Reading a nanobody interface with cilia- and flagella-associated protein 300

How does a protein grip a surface where lysines and arginines lie among hydrophobic side chains, spread over helix, strand and loop? Burying a greasy group can pay, but a polar group stripped of water needs a new partner. Our nanobody meets this problem on cilia- and flagella-associated protein 300 from Paramecium. All structures and binding effects here are computed, not measured.

Target sequence: MQIESDNQVTNQSYSFFRQENTILDDKKFMEILQKWGLQHSIKVSTFLFDIKFDHLNPNQFLLDLFNSKDVRGSLHYVSFKQNVLLSQIKFQPLTCKSIKLDLFDKLTEDKIVVKGHIKQCFEEQFENIQIADELRKALVLEDSEQYCVFNEADRQELLFKLFQILVLGGQLCQYEDEIQAYLDWTKYLYKNTVNARKYADKDEIYIDSYAYDIRKLENSYSSDHPQNVMYVVVNPSLRIVNIIENQWLKVW

Starting nanobody: QVQLVESGGGLVQAGGSLRLSCAASGFTSRINAMAWFRRAPGKEREFVAAISGSRGSTFYTDSVKGRFTISRDHAKNTVSLQMNSLRPEDTAVYYCAALVDNDDDDEWYEIEYWGQGTRVTVSA

Co-folded model of the target and the binder:
């Protein structure tokens, strides 16, 4: 009996149903994604789920998610084996606390950005990504002075991870001279995937989202390049989960 | 004064119909979405249906799909829930909610407003 072969699947497993979204349908966003070499590589999928999310046991949610037929049929960069369920997932929780862009004020404070302009540098390569400005050094070059601008807590913010996708771009990426476009579209992507609320009768803002960086799905997926990423953003009160994917083309 | 007021609740026999209405008044900021939630005795509040966006996209929990219809009158800032083929398990207090735009460009949240609820009882 195939159901009994996976003892980690319980009677209260989650079910997922594909939900259409328009996040990548924004005309201006698609135009700038083309400029950044991302128009065919960045993907956002949305699903409804049926059981209240247990944030204290995300492993079961993620297993059910990636074992769901609707999810497997919707993902773009995962090589699932036919009729084989995953039993293990490697993932890291992300912090999802941001409601504004002040995380990136450090770029101006440390002079990576001056009067909105990104400081240029001599070209070098990292993982087939061309590095020709100090912003990219700050994102990916661990040995650079610029890398220390963001600490580990900053780097674990979902907002930061989305910024990194957009800045690093894809093949044939055309760099921006100014930071504002990266900030504007990072804000757009974050606002469309994260649920921030304020009760009208309270002075407290809350984030009703939990984010996860998916590192490995056994032999079906591994994040083996800075731009080979998969982020899962769960919005419990809406019963919605978003999956953000991007892939770097290794051939070019 | 900003408020959401529900109406249309009551007692109905199984298989019957009710129409709930929620009037939004006093809002000066854009209402981005309106929704119905319900709380059955001894249970937590659960999502029922929502209508959002300028195009009126609708969302339903599975247990009411095909039986309930949400609609919104943007000019009157009202939302209605037509409930057909009612079952005893639909018995609950039904709450109207609204998500309202935060006009502050620097901070990204929606303001969540709730009504006081209207009671629906479905007898066997």
């Amino acid at each position: 009996m195939q159901i009994e072969s996976d003892n980690q699947v319980t009677n209260q497993s989650y079910s997922f149903f594909r939900q259409e979204n328009t996040i990548l349908d924004d005309k201006k966003f698609m135009e700038i994604l083309q400029k950044w070499g991302l128009q065919h590589s960045i993907k956002v999928s949305t699903f409804l789920f049926d059981i209240k999310f247990d944030h204290l046991n995300p492993n079961q949610f993620l297993l059910d998610l990636f074992n769901s037929k609707d999810v497997r049929g919707s993902l773009h960069y995962v090589s699932f084996k036919q009729n084989v369920l995953l039993s293990q997932i490697k993932f890291q929780p992300l912090t999802c606390k941001s409601i504004k862009l002040d995380l990136f004020d450090k770029l101006t404070e440390d002079k990576i950005v001056v009067k909105g302009h990104i400081k240029q540098c001599f070209e070098e390569q990292f993982e087939n990504i061309q590095i020709a400005d100090e912003l990219r050094k700050a994102l990916v070059l661990e040995d650079s002075e610029q890398y220390c601008v963001f600490n580990e807590a900053d780097r674990q913010e979902l907002l930061f991870k989305l910024f990194q996708i957009l800045v690093l771009g894809g093949q044939l990426c055309q760099y921006e001279d100014e930071i504002q476009a990266y900030l504007d579209w990072t804000k757009y992507l974050y606002k469309n995937t994260v649920n921030a609320r304020k009760y009208a009768d309270k002075d407290e803002i809350y984030i009703d989202s939990y984010a996860y960086d998916i590192r490995k799905l056994e032999n079906s997926y591994s994040s083996d390049h800075p731009q080979n990423v998969m982020y899962v953003v769960v919005n419990p009160s809406l019963r919605i989960v978003n999956i953000i994917e991007n892939q770097w083309l290794k051939v070019w | 004064q900003v408020q959401l007021v529900e109406s249309g609740g009551g007692l109905v026999q199984a298989g019957g119909s009710l129409r709930l209405s929620c009037a939004a008044s006093g809002f000066t900021s854009r209402i981005n979405a309106m929704a119905w939630f319900r709380r059955a005795p001894g249970k937590e509040r659960e999502f029922v249906a929502a209508i959002s966006g300028s195009r009126g996209s609708t969302f339903y929990t599975d247990s009411v799909k095909g039986r309930f219809t949400i609609s919104r009158d943007h000019a009157k800032n009202t939302v209605s829930l037509q409930m057909n083929s009612l079952r005893p398990e639909d018995t609950a207090v039904y709450y109207c909610a609204a998500l309202v735009d935060n006009d502050d460009d620097d901070e990204w949240y929606e303001i969540e407003y709730w009504g006081q609820g209207t009671r629906v009882t479905v007898s066997a």

Numbering runs sequentially along each chain, without an antibody scheme. Every mutation is in the binder, and each mutant is made from and compared with the baseline, the best design so far.

Problem. The first mutant combines S52I in CDR2 with W108F in CDR3. S52 has no steady target contact. W108 lies against target I99, K100, L101, L159, K187, Y190 and K191, with a backbone hydrogen bond to I99. What would you anticipate for binding?

Solution. A predicted improvement, and both mutations enter the baseline. F108 keeps the tryptophan's contacts, while I52 grazes target L238. Binder F47, R55 and F59 gain contacts with target L238, T22 and L48, respectively. A smaller ring apparently suffices at 108, but we cannot credit either mutation alone.

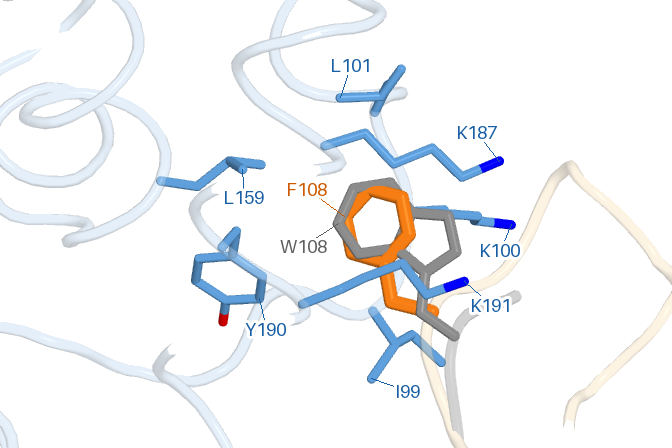
W108F, with the old side chain gray, the new one orange, and target residues including I99, L101 and Y190 blue. These views use one predicted model apiece and draw its polar contacts as dashes; the discussion ignores those that don't recur across predictions.

Problem. In CDR3, I111 rests on target A200. Is it correct to say that I111D outperforms the baseline?

Solution. No, it is predicted to underperform. The mutant cannot be placed reliably, so we have no contacts to read. Aspartate may be costly to strip of water beside a nonpolar alanine.

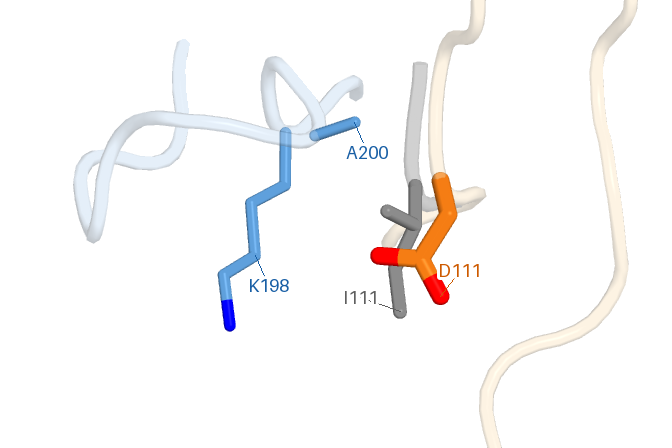
I111D beside target K198 and A200.

Problem. I111T keeps a branched side chain next to target A200 but introduces a hydroxyl. Is that harmful or helpful?

Solution. Harmful, by prediction. T111 still touches A200, while binder F47 loses target L238. Together with the aspartate result, this suggests that small polar residues suit the position poorly.

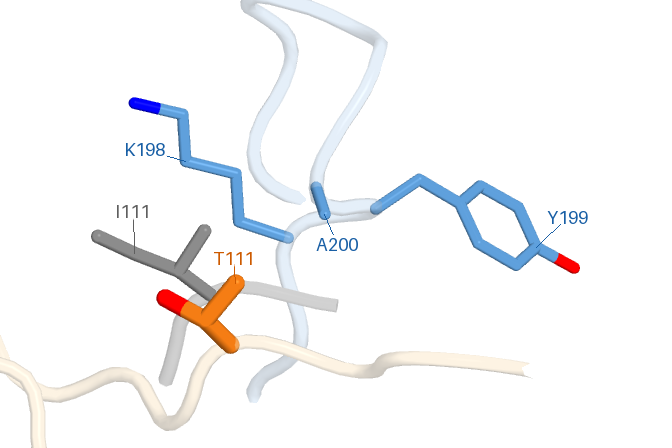
I111T with target K198, Y199 and A200.

Problem. E110 in CDR3 pairs its backbone with those of target A196 and K198. Does E110W represent an improvement?

Solution. No, a computed regression. The pairing survives, and W110 leans on target K191 and hydrogen-bonds to its backbone, but binder F47 loses target L238. Accommodating the large ring may cost more than the added contacts return.

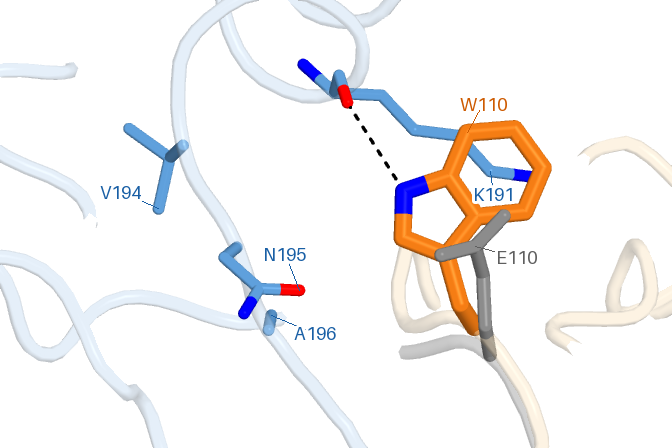
E110W near target K191, V194, N195 and A196.

Problem. D101, also in CDR3, makes no lasting contact with the target. What would you expect from D101Y?

Solution. A decline in predicted binding. Tyrosine finds no steady partner either. Target Q19 gains a hydrogen bond from binder S57 and loses its contact with binder F59. These changes do not clearly explain the result.

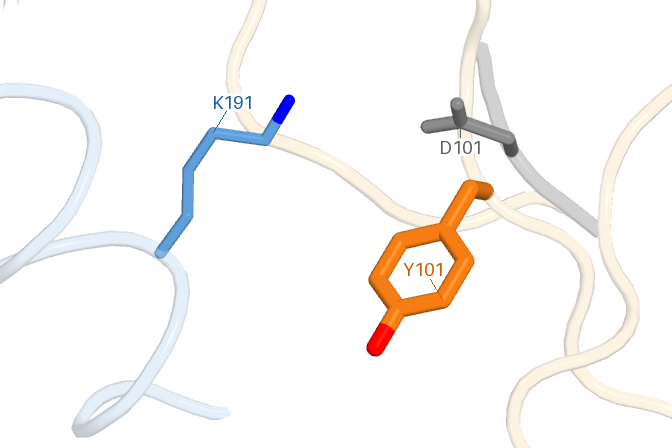
D101Y with target K191.

Problem. Y109 of CDR3 lies against target A196, R197, K198 and I205. Does Y109M outperform the baseline?

Solution. No, it is predicted to do far worse, and no dependable bound arrangement emerges. Flexible methionine probably cannot replace a broad, rigid ring on this stretch of strand.

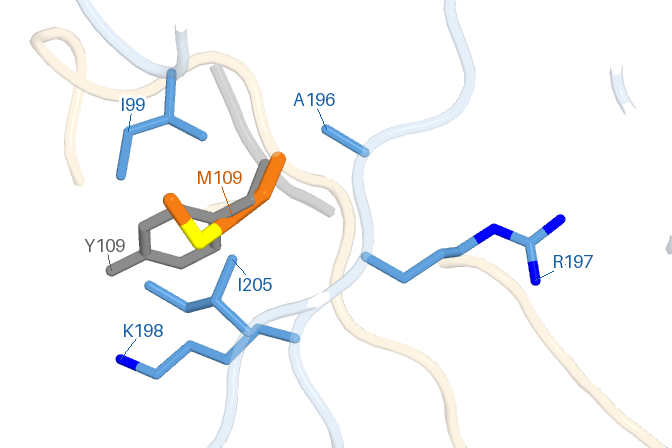
Y109M among target I99, A196, R197, K198 and I205.

Problem. Return to binder I111 and its contact with target A200. Does I111W help or harm the complex?

Solution. Neither; modelled binding is about the same, and isoleucine stays. W111 spreads over target K198, Y199 and A200, while contacts elsewhere come and go. Hydrophobic character seems to matter more here than exact shape.

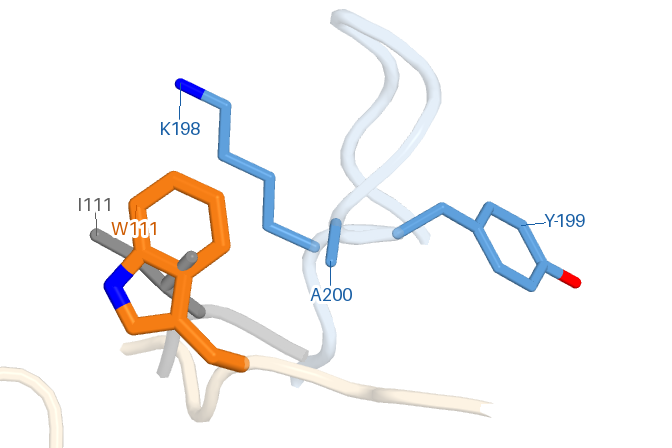
I111W alongside target K198, Y199 and A200.

Problem. E110V puts a short, branched residue where the binder's backbone pairs with target A196 and K198. Is this an improvement?

Solution. No, predicted binding is neither better nor worse, so glutamate remains. V110 keeps the pairing and touches target R197. Valine is compact and comfortable in strands, which may explain why it is tolerated where tryptophan is not.

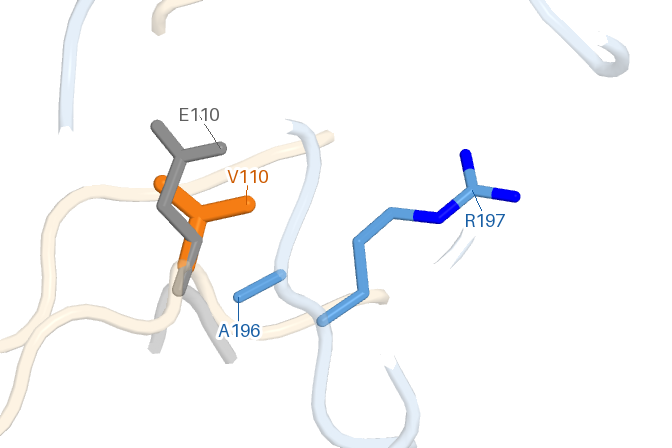
E110V next to target A196 and R197.

Problem. In CDR2, F59 touches target Q19, L48 and I240. If you tried F59V, what would you anticipate?

Solution. A computed improvement, and V59 joins the baseline. Valine sits against target R239 instead, and binder R55 leaves target T22. The phenyl ring may be too bulky for a comfortable fit here.

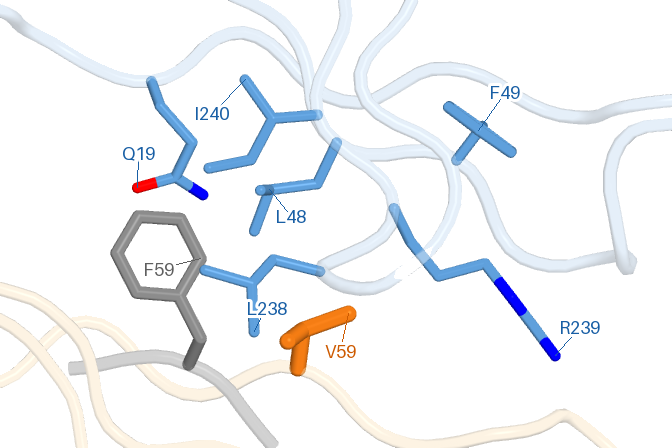
F59V with target Q19, L48, F49, L238, R239 and I240.

Problem. V59N swaps the valine resting on target R239 for a polar amide. Would you say it outperforms the baseline?

Solution. It does, by a large predicted margin, and becomes the baseline. N59 touches target L48 and hydrogen-bonds to the backbone of target L238 and R239. Binder R55 gains a salt bridge to target D25, binder D62 a backbone hydrogen bond to target D50, and binder I111 a contact with target K198. The amide likely satisfies backbone groups that neither hydrocarbon side chain can.

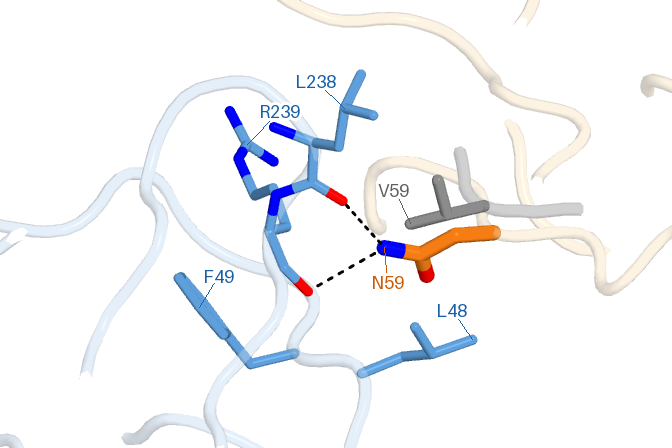
V59N beside target L48, F49, L238 and R239.

Problem. In this baseline, binder E110 forms a salt bridge with target R197 as well as pairing with A196 and K198. Is E110K harmful or helpful?

Solution. Very harmful, in the prediction. The binder shifts, and position 110 loses both the salt bridge and the K198 pairing. K110 instead touches target K191 and hydrogen-bonds to N192, while binder R45 comes close to target R239, a like charge. A long cation probably fits badly among these basic residues.

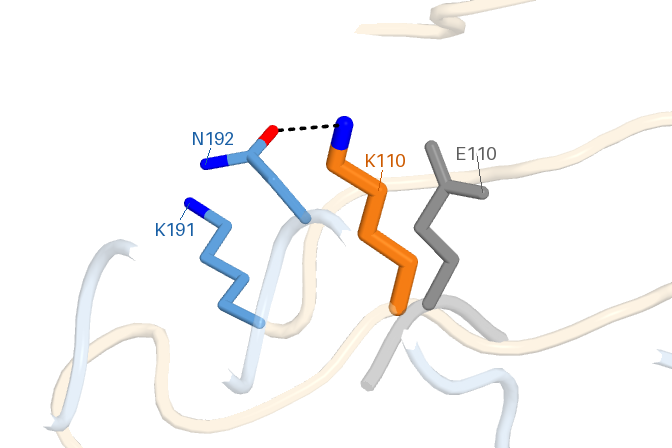
E110K near target K191 and N192, with the old binder laid onto the new pose.

Problem. R55 in CDR2 now touches target T22 and forms a salt bridge with D25. Does R55V improve binding?

Solution. No, computed binding is essentially unchanged, and arginine is kept. Valine has no persistent target contact, so the salt bridge seems to contribute little, perhaps because water competes for both charges.

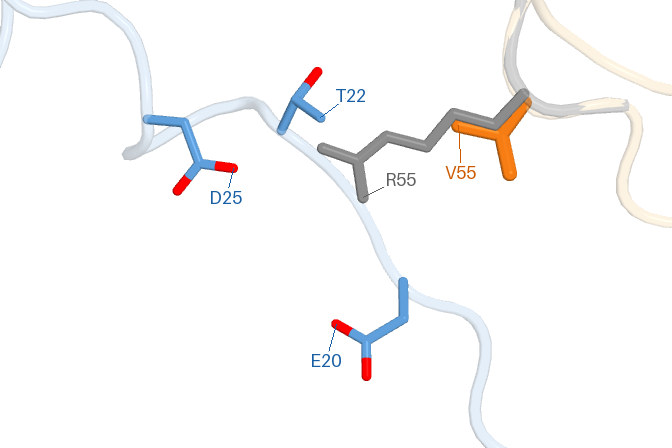
R55V with target E20, T22 and D25.

Problem. Y109S replaces the ring lying on target A196, R197, K198 and I205 with a small polar side chain. What outcome do you expect?

Solution. A predicted decline. S109 still reaches A196, R197 and I205 but not K198, which forms a salt bridge with binder E107. As with methionine, the missing aromatic surface is the likely cost.

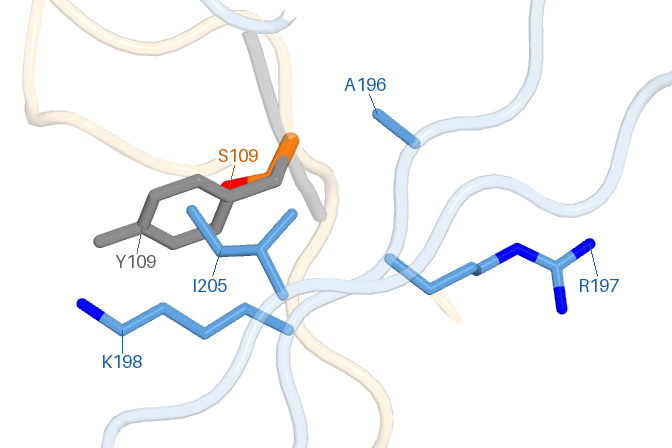
Y109S among target A196, R197, K198 and I205.

Problem. E110Y replaces the glutamate that bridges to target R197 and pairs with A196 and K198. Does this mutant outperform the baseline?

Solution. No, its predicted binding is far worse. Y110 keeps the pairing and hydrogen-bonds to the backbone of target K191, but gives up the salt bridge, which passes to binder E112. Binder F47 and I52 both lose target L238. Tryptophan, lysine and tyrosine all reach K191, suggesting that large residues here unsettle the wider interface.

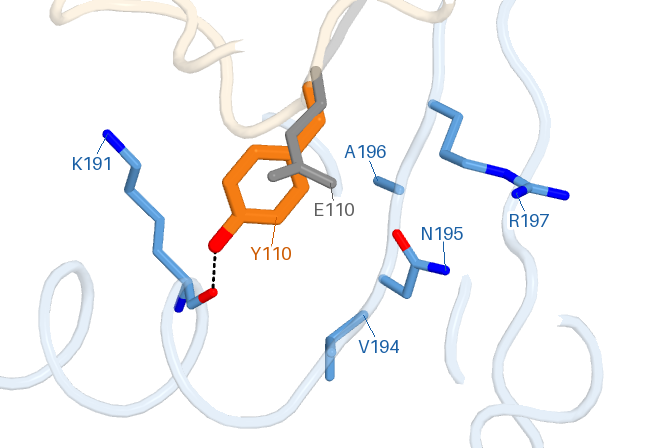
E110Y with target K191, V194, N195, A196 and R197.

The best design overall carries S52I, F59N (by way of valine) and W108F. It is predicted to bind far better than the start, and its interface is modelled with confidence.

Final nanobody: QVQLVESGGGLVQAGGSLRLSCAASGFTSRINAMAWFRRAPGKEREFVAAIIGSRGSTNYTDSVKGRFTISRDHAKNTVSLQMNSLRPEDTAVYYCAALVDNDDDDEFYEIEYWGQGTRVTVSA

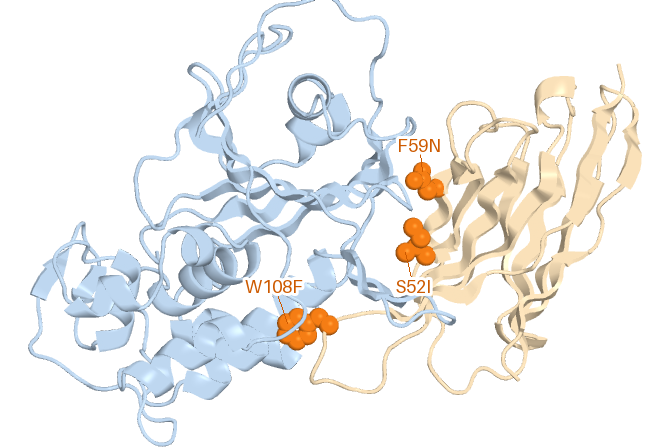
The final complex, with the target pale blue, the binder pale orange and side chains that differ from the start as orange spheres.

What, then, does this target want? The predictions favor a CDR3 whose backbone, at 110 and 112, pairs with target A196, K198 and A200. They favor tyrosine at 109, a hydrophobic residue at 111, and glutamate or compact valine at 110, with phenylalanine sufficient at 108 against target I99 and Y190. In CDR2, the clearest preference is asparagine at 59, bonding to the backbone of target L238 and R239. Binder F47 and I52 also rest on L238, though their separate worth is untested, and the arginine at 55 appears dispensable.

The predictions disfavor removing the ring at 109, placing small polar or acidic residues at 111, putting lysine or a large aromatic at 110, and introducing tyrosine at 101.